Substitutions in a minibinder against hypoxic response protein 1

The target was hypoxic response protein 1 from an unclassified Syntrophus, possibly a single domain of it: MLIVNARDMLKAKGYSDIFSISPDDSAYSALQLALEKNVMALTVVENNELVGIVTERDYSRKITLAGRDPNATKVREIMTAPVMSVNVSSTAAECLAVMSNNNIRHLPVFDGDKMVGIISIGNVVKATLSEHEDLIKHLNDYIQGTYV

The starting design was a helical minibinder of 65 residues: PEEIFRRLAEELYELFNVIERHFGDPSDRLRRLADEFMDQFERNPSNFRDLIREFQEILDELFPD

Predicted structure:
Amino acid sequence: MLIVNARDMLKAKGYSDIFSISPDDSAYSALQLALEKNVMALTVVENNELVGIVTERDYSRKITLAGRDPNATKVREIMTAPVMSVNVSSTAAECLAVMSNNNIRHLPVFDGDKMVGIISIGNVVKATLSEHEDLIKHLNDYIQGTYV
Amino acid sequence: PEEIFRRLAEELYELFNVIERHFGDPSDRLRRLADEFMDQFERNPSNFRDLIREFQEILDELFPD
Repeated sequence: MLIVNARDMLKAKGYSDIFSISPDDSAYSALQLALEKNVMALTVVENNELVGIVTERDYSRKITLAGRDPNATKVREIMTAPVMSVNVSSTAAECLAVMSNNNIRHLPVFDGDKMVGIISIGNVVKATLSEHEDLIKHLNDYIQGTYV
Repeated sequence: PEEIFRRLAEELYELFNVIERHFGDPSDRLRRLADEFMDQFERNPSNFRDLIREFQEILDELFPD
């Protein structure tokens, strides 16, 4: 069984640009950027410092269902802060625990001081299943009478 | 091999619980699959491949990434 870490998860999903928005931008601008870039989460950066994460879930819960005007609501009002993050060496199990314990679905991943990506709970769940992939293969081969 | 199947089923059952806690289980699909995993382990462990494939399909629907 191979242990999958955050670096492995980023490689598996394909590294992509990290997109940022200001806490003083409108919630509408955040949704527009997320849709334009086809991402589920944006980092919120102020003075070159990561201060929050804003997600489509935040928008749905805190704007749409709350009946708020997205043009009149600032990102800082709906973002998740303070930011929980992990290192590239953090395991899938560690990432899942952080997400579960804090009821969050996205984690920025750092390599030292540099943010290198964002992983989602979907990435982590799929990685957790993949850690048993060799065992699953061996069990399947055993059941079918095949040995490799 | 029987102990290995049990450990795998238990670990997957725990994963189902985490997913349900975060996302719910609107059609009881995850709970039914988890129950079927445990039933098939005791009755016919040779079907585990089909059950794992079904689990992977549900994950792809929930997390299309």

All structures and binding effects described here were computed, and none was measured. Binder numbering ends at 65, so higher numbers always denote the target.

The binder laid its first and third helices against a largely helical site. Along the first, I4, F5 and L8 covered the target between H132 and I143, E11 hydrogen-bonded to H132, and L15 and I19 met V125. Farther on, H22 and F23 reached I121 and the loop residue R105. The third helix touched V125, L129, I136 and N140, while D60 and the binder's tail engaged K126.

1. Introduced into the first helix, E to V at position 11 and H to F at position 22 were together predicted to be neutral for binding. V11 still touched H132 but could not hydrogen-bond to it. F22 kept the histidine's contacts and added M99, N103 and I104. A gain and a loss may have cancelled, and the starting design remained the running best.

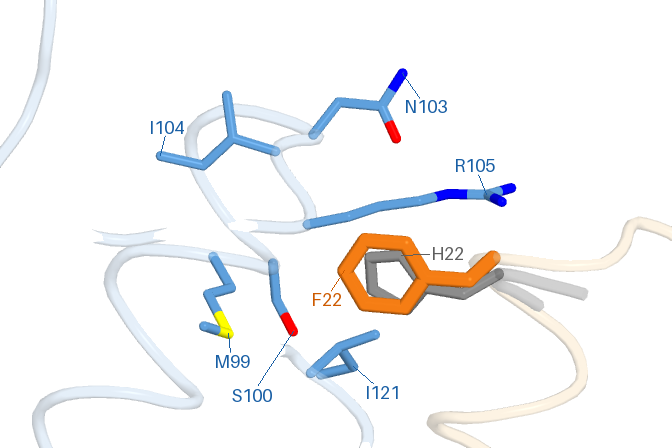
H to F at position 22 beside target M99, S100, N103, I104, R105 and I121, with the old side chain gray, the new one orange and the target blue. These views use one predicted model apiece and draw its polar contacts as dashes; the text counts only contacts that most of the models share.

2. Against the running best, H to F at position 22 with F to L at position 63 likely won on predicted binding. F22 extended to N103 and I104, suggesting that this patch suited a nonpolar ring. In the tail, L63 kept G122 and exchanged a backbone hydrogen bond to K126 for packing against it. Both substitutions were carried forward.

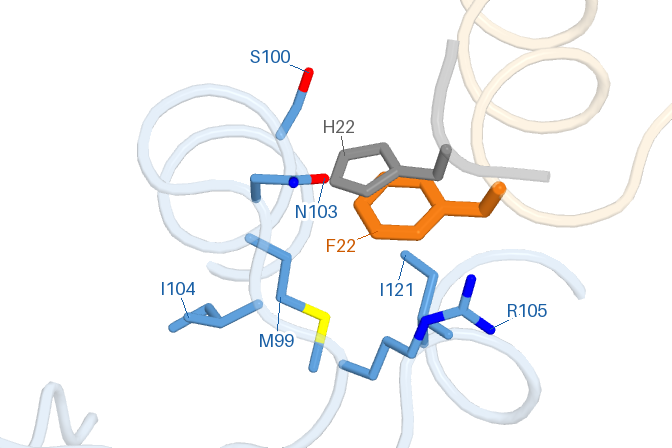
H to F at position 22 among target S100, N103, I104, R105 and I121.

3. Upon substitution of L to Q at position 15, F to G at position 22 and Q to L at position 56, the modelled complex formed far less readily. No reliable placement of the binder emerged. Q56 had only grazed the target, so the likelier causes lay in the first helix: a polar group facing V125, T128 and L129, and removal of the ring at 22.

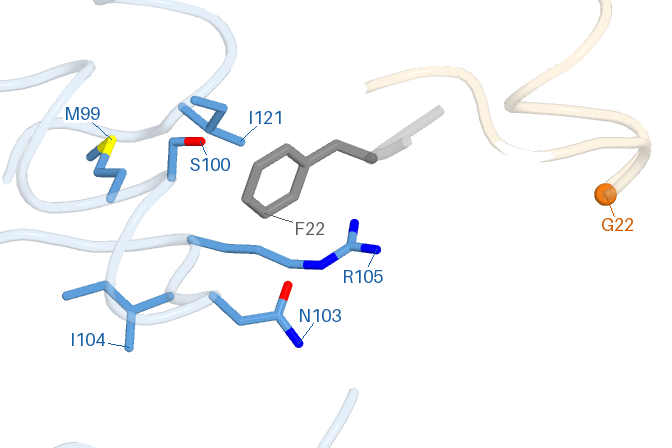
F to G at position 22, overlaid on the earlier design's pose, near target N103, I104, R105 and I121.

4. Per the model, L to A at position 12 with F to I at position 48 probably impaired recognition of the target. The binding arrangement became uncertain. L12 had skimmed L129 and H132, and F48 in the third helix had rested on I136. Shrinking both may have left the helices underpacked.

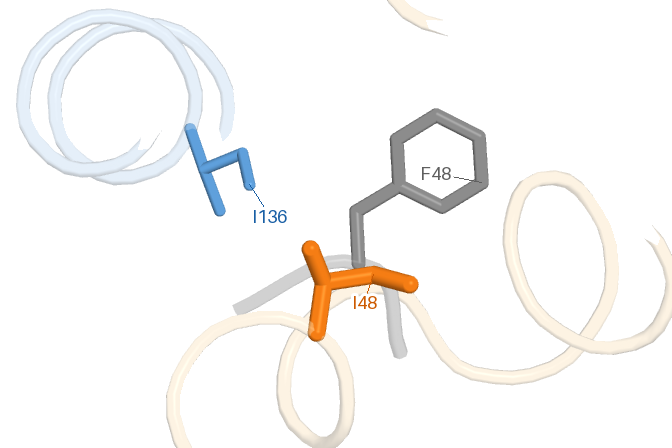
F to I at position 48 beside target I136.

5. For the variant with R to Y at position 21 and L to Y at position 59, predicted affinity fell relative to the running best. The model found no dependable pose. R21 had hydrogen-bonded to S100, including its backbone, and L59 had lain against V125. Tyrosine perhaps failed to replace those bonds or crowded the third helix's contact.

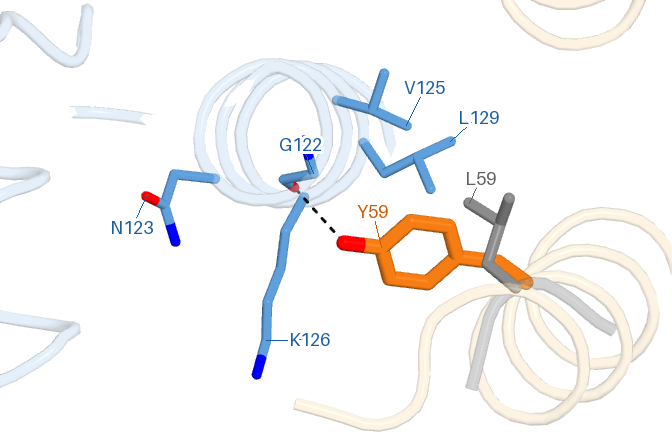
L to Y at position 59 near target G122, V125, K126 and L129.

6. Introduced into the first helix, L to V at position 8 and V to I at position 18 were a predicted improvement for binding. V8 kept H132 and L135 and added I136, which binder F5 now also reached. I18 packed against L96 and S100, which valine had scarcely met. Trimming one side chain and lengthening another apparently seated the helix better, and both were retained.

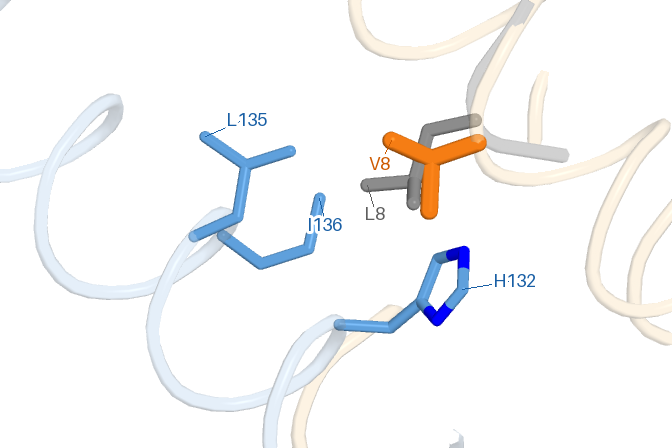
L to V at position 8 beside target H132, L135 and I136.

7. Against the running best, R to M at position 49 with L to Y at position 63 likely lost on predicted binding. M49, in the third helix, kept I136 and K137 but gave up the salt bridge to E133. Y63 left K126 for I121, and binder residues 11, 18 and 22 each shed packing. The bulky tyrosine may have displaced the binder.

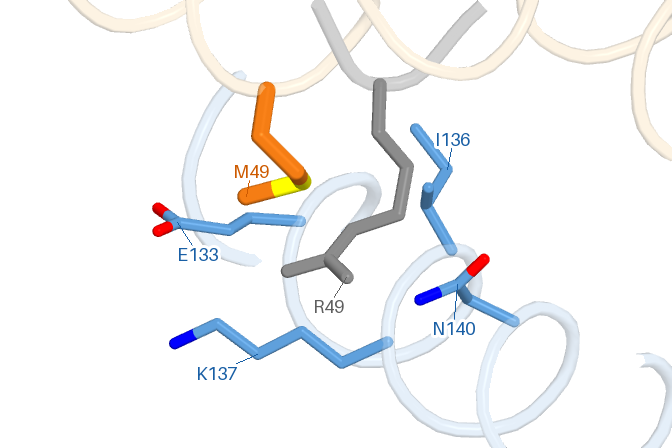
R to M at position 49 near target E133, I136 and K137.

8. Upon substitution of E to Y at position 11 and R to E at position 49, the complex was computed to form far less readily. No trustworthy pose remained. The glutamate bonded to H132 was gone, and the reversed charge at 49 plausibly repelled its former partner, E133.

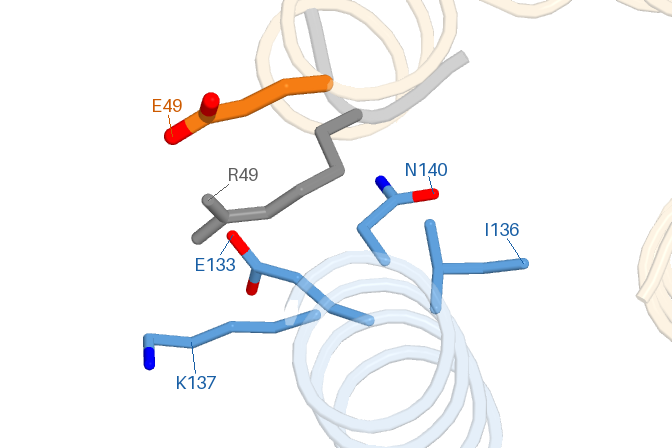
R to E at position 49, overlaid on the earlier design's pose, near target E133, I136 and K137.

9. Per the model, R to L at position 49 with L to V at position 59 probably enhanced recognition. L49 retained only I136, so the arginine's salt bridge was dispensable in this pairing. V59 added K126 and L129 to its contact with V125, perhaps because a shorter side chain let the third helix approach. Both were kept, although binder R53 now lay near the like-charged K137.

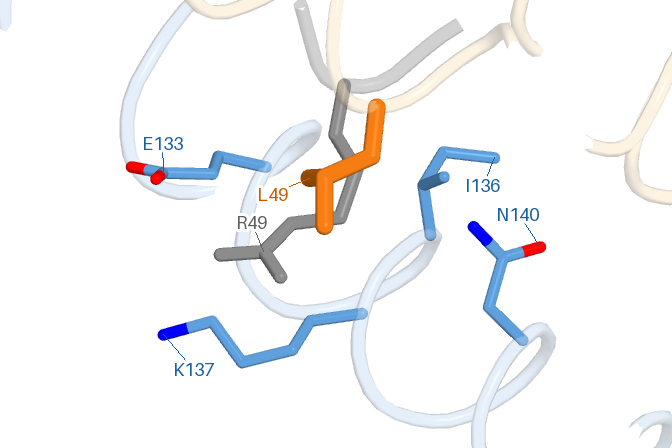
R to L at position 49 near target E133, I136 and K137.

10. For the variant with P to M at position 1 and F to Y at position 48, predicted affinity stayed level. The terminal proline had brushed I143, whereas M1 lay on L139, Y142 and I143. Y48 met I136 as phenylalanine had. Extra contact at a presumably mobile chain end seemed worth little, and neither substitution was kept.

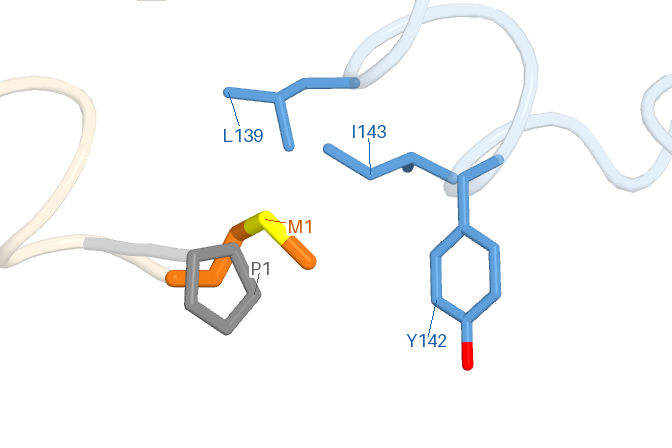
P to M at position 1 beside target L139, Y142 and I143.

11. Introduced into the first helix, V to I at position 8 and E to M at position 11 were a large predicted setback for binding. I8 exchanged H132 for L135, while M11 packed on T128 and H132 without the hydrogen bond. Binder L12 also left H132, and R53 lost its salt bridge to E133. The fit around H132 appeared sensitive to size, polarity or both.

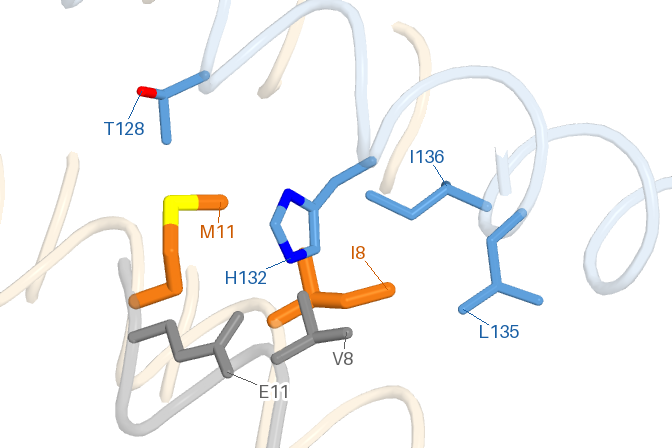
V to I at position 8 and E to M at position 11 near target T128, H132, L135 and I136.

12. Against the running best, L to F at position 15 with D to S at position 65 likely lost by a wide margin on predicted binding. F15 touched the same L96, V125, T128 and L129 as leucine, but contacts of binder E11 and V59 slipped, possibly because the ring wedged the surfaces apart. The terminal S65 also forfeited a salt bridge to K126.

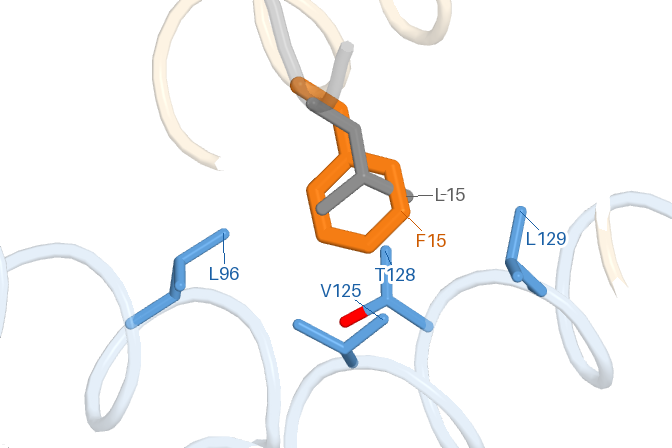
L to F at position 15 among target L96, V125, T128 and L129.

13. Upon substitution of R to E at position 21 and F to E at position 22, the modelled complex formed less readily. E21 lost the hydrogen bonds to S100. E22 gained a salt bridge to R105 but abandoned S100, N103, I104 and I121. The new charge pair evidently did not repay these losses.

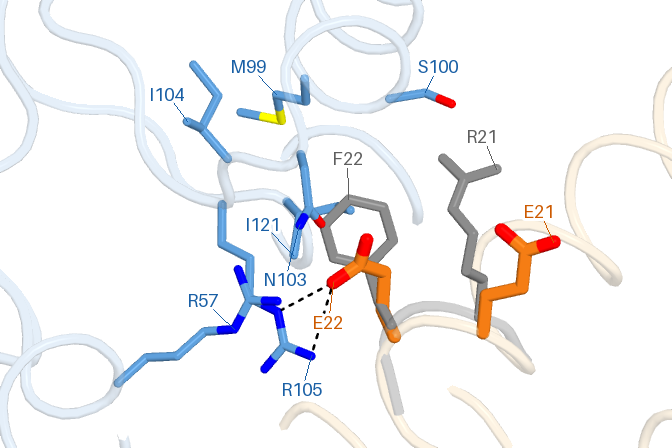
R to E at position 21 and F to E at position 22 near target S100, N103, I104, R105 and I121.

14. Per the model, L to Q at position 63 with P to V at position 64 probably left recognition intact. L63 had contacted G122, V125 and K126, and P64 had grazed K126. Neither replacement held a lasting contact, which suggested that this stretch of tail contributed little. The running best was unchanged.

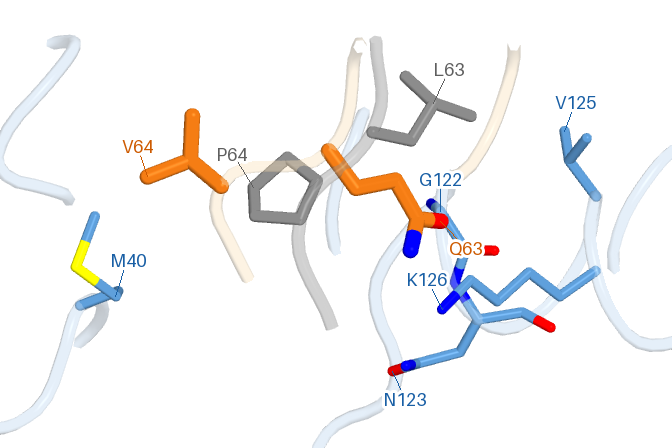
L to Q at position 63 and P to V at position 64 near target G122, V125 and K126.

15. For the variant with F to M at position 5, V to W at position 8 and Q to N at position 56, predicted affinity fell steeply. M5 kept L139 but lost I136 and I143. N56 kept the hydrogen bond to E133 but no longer reached L129. W8 added L135, yet binder I4, E11 and I52 lost packing, as though the large ring propped the interface open.

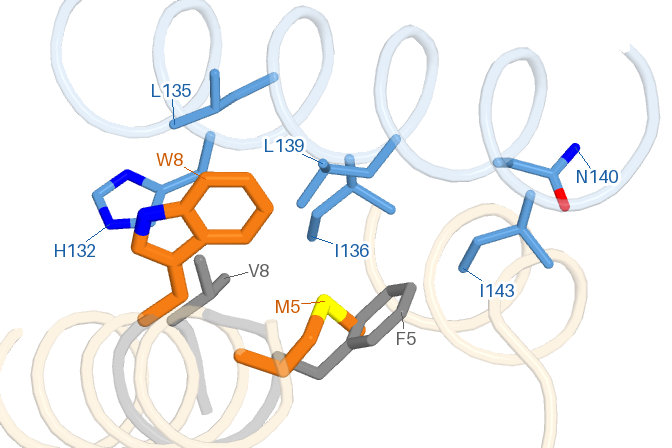
F to M at position 5 and V to W at position 8 near target H132, L135, I136, L139 and I143.

16. Introduced into the first helix, E to K at position 11 and L to I at position 12 were a major predicted setback for binding. Both original residues had packed on H132. K11 scarcely reached it and made no hydrogen bond, while I12 only brushed L129. Loosening this hold may explain why binder R53 also parted from E133.

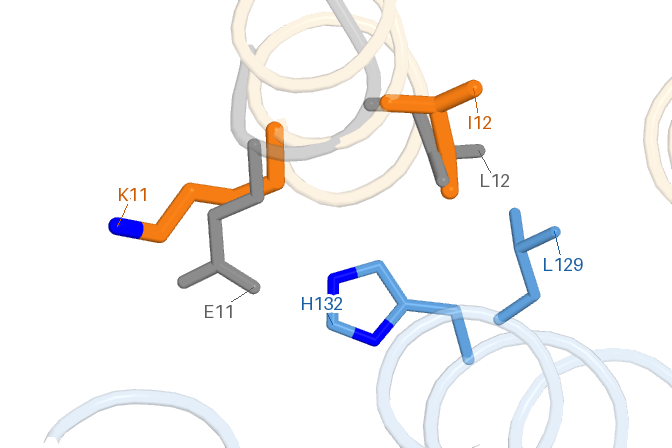
E to K at position 11 and L to I at position 12 near target L129 and H132.

17. Against the running best, I to V at position 19, F to I at position 41 and D to S at position 50 together likely won on predicted binding. V19 met V125 as isoleucine had. Positions 41 and 50, in the second and third helices, made no steady target contact before or after. Binder I52 gained H132 while L63 lost V125, which hardly explained the result. All three were carried forward.

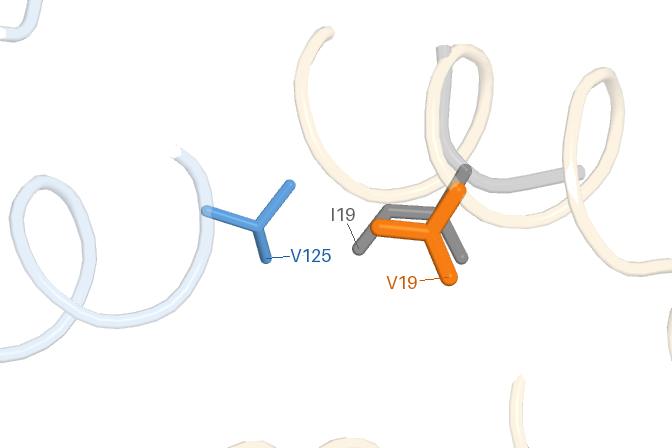
I to V at position 19 beside target V125.

18. Upon substitution of P to M at position 1, F to Y at position 48 and Q to K at position 56, the modelled complex formed less readily. M1 touched Y142, and Y48 stayed on I136. K56 kept L129 and turned the hydrogen bond to E133 into a salt bridge. The first two substitutions had been neutral on an earlier background, so suspicion fell on lysine, though its contacts showed no defect.

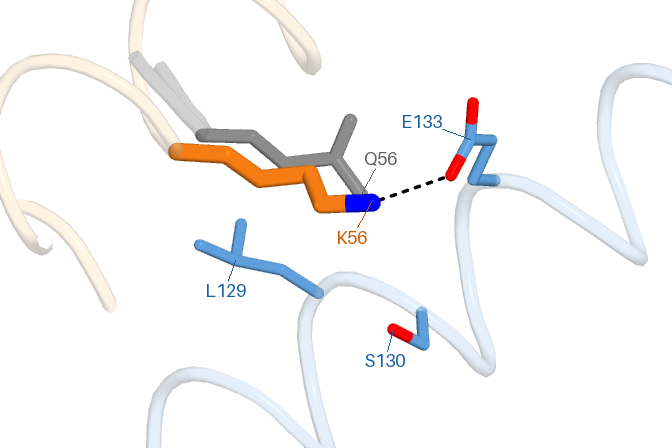
Q to K at position 56 near target L129, S130 and E133.

Design 17 was the best overall, with a confidently modelled interface and far better predicted binding than the start: PEEIFRRVAEELYELFNIVERFFGDPSDRLRRLADEFMDQIERNPSNFLSLIREFQEIVDELLPD

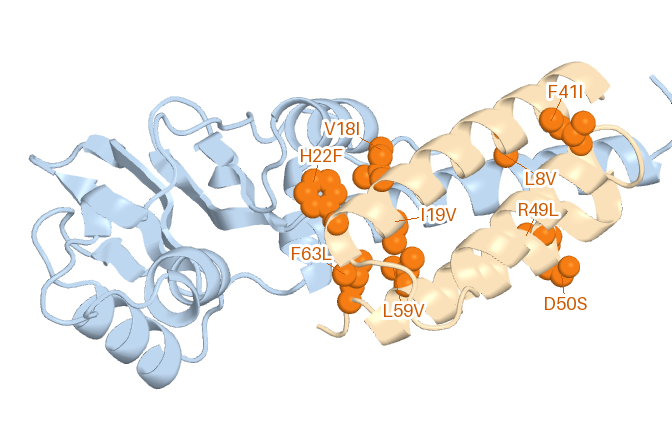
The final complex, with the target pale blue, the binder pale orange and side chains that differ from the start as orange spheres.

Because substitutions came in groups, preferences at single positions remain inferences. The predictions favored closely fitted nonpolar side chains along the target's helical surface: F5 over I136, L139 and I143, L12 at H132, L15 between L96 and L129, and I18 on L96 and S100. Compact valines suited positions 8, 19 and 59, and F48, L49 and I52 covered I136. At the N103 to R105 loop, the predictions favored phenylalanine at 22.

Polar groups bordered this core in the favored design: E11 with H132, R21 with S100, R53 and Q56 with E133, and D60 with K126. Added contacts at position 1 and lost ones at 63 and 64 mattered little. The predictions counselled against large rings at 8, 15, 59 and 63, glutamine at 15, glycine or glutamate at 22, glutamate at 49, and giving up the hydrogen bond from E11.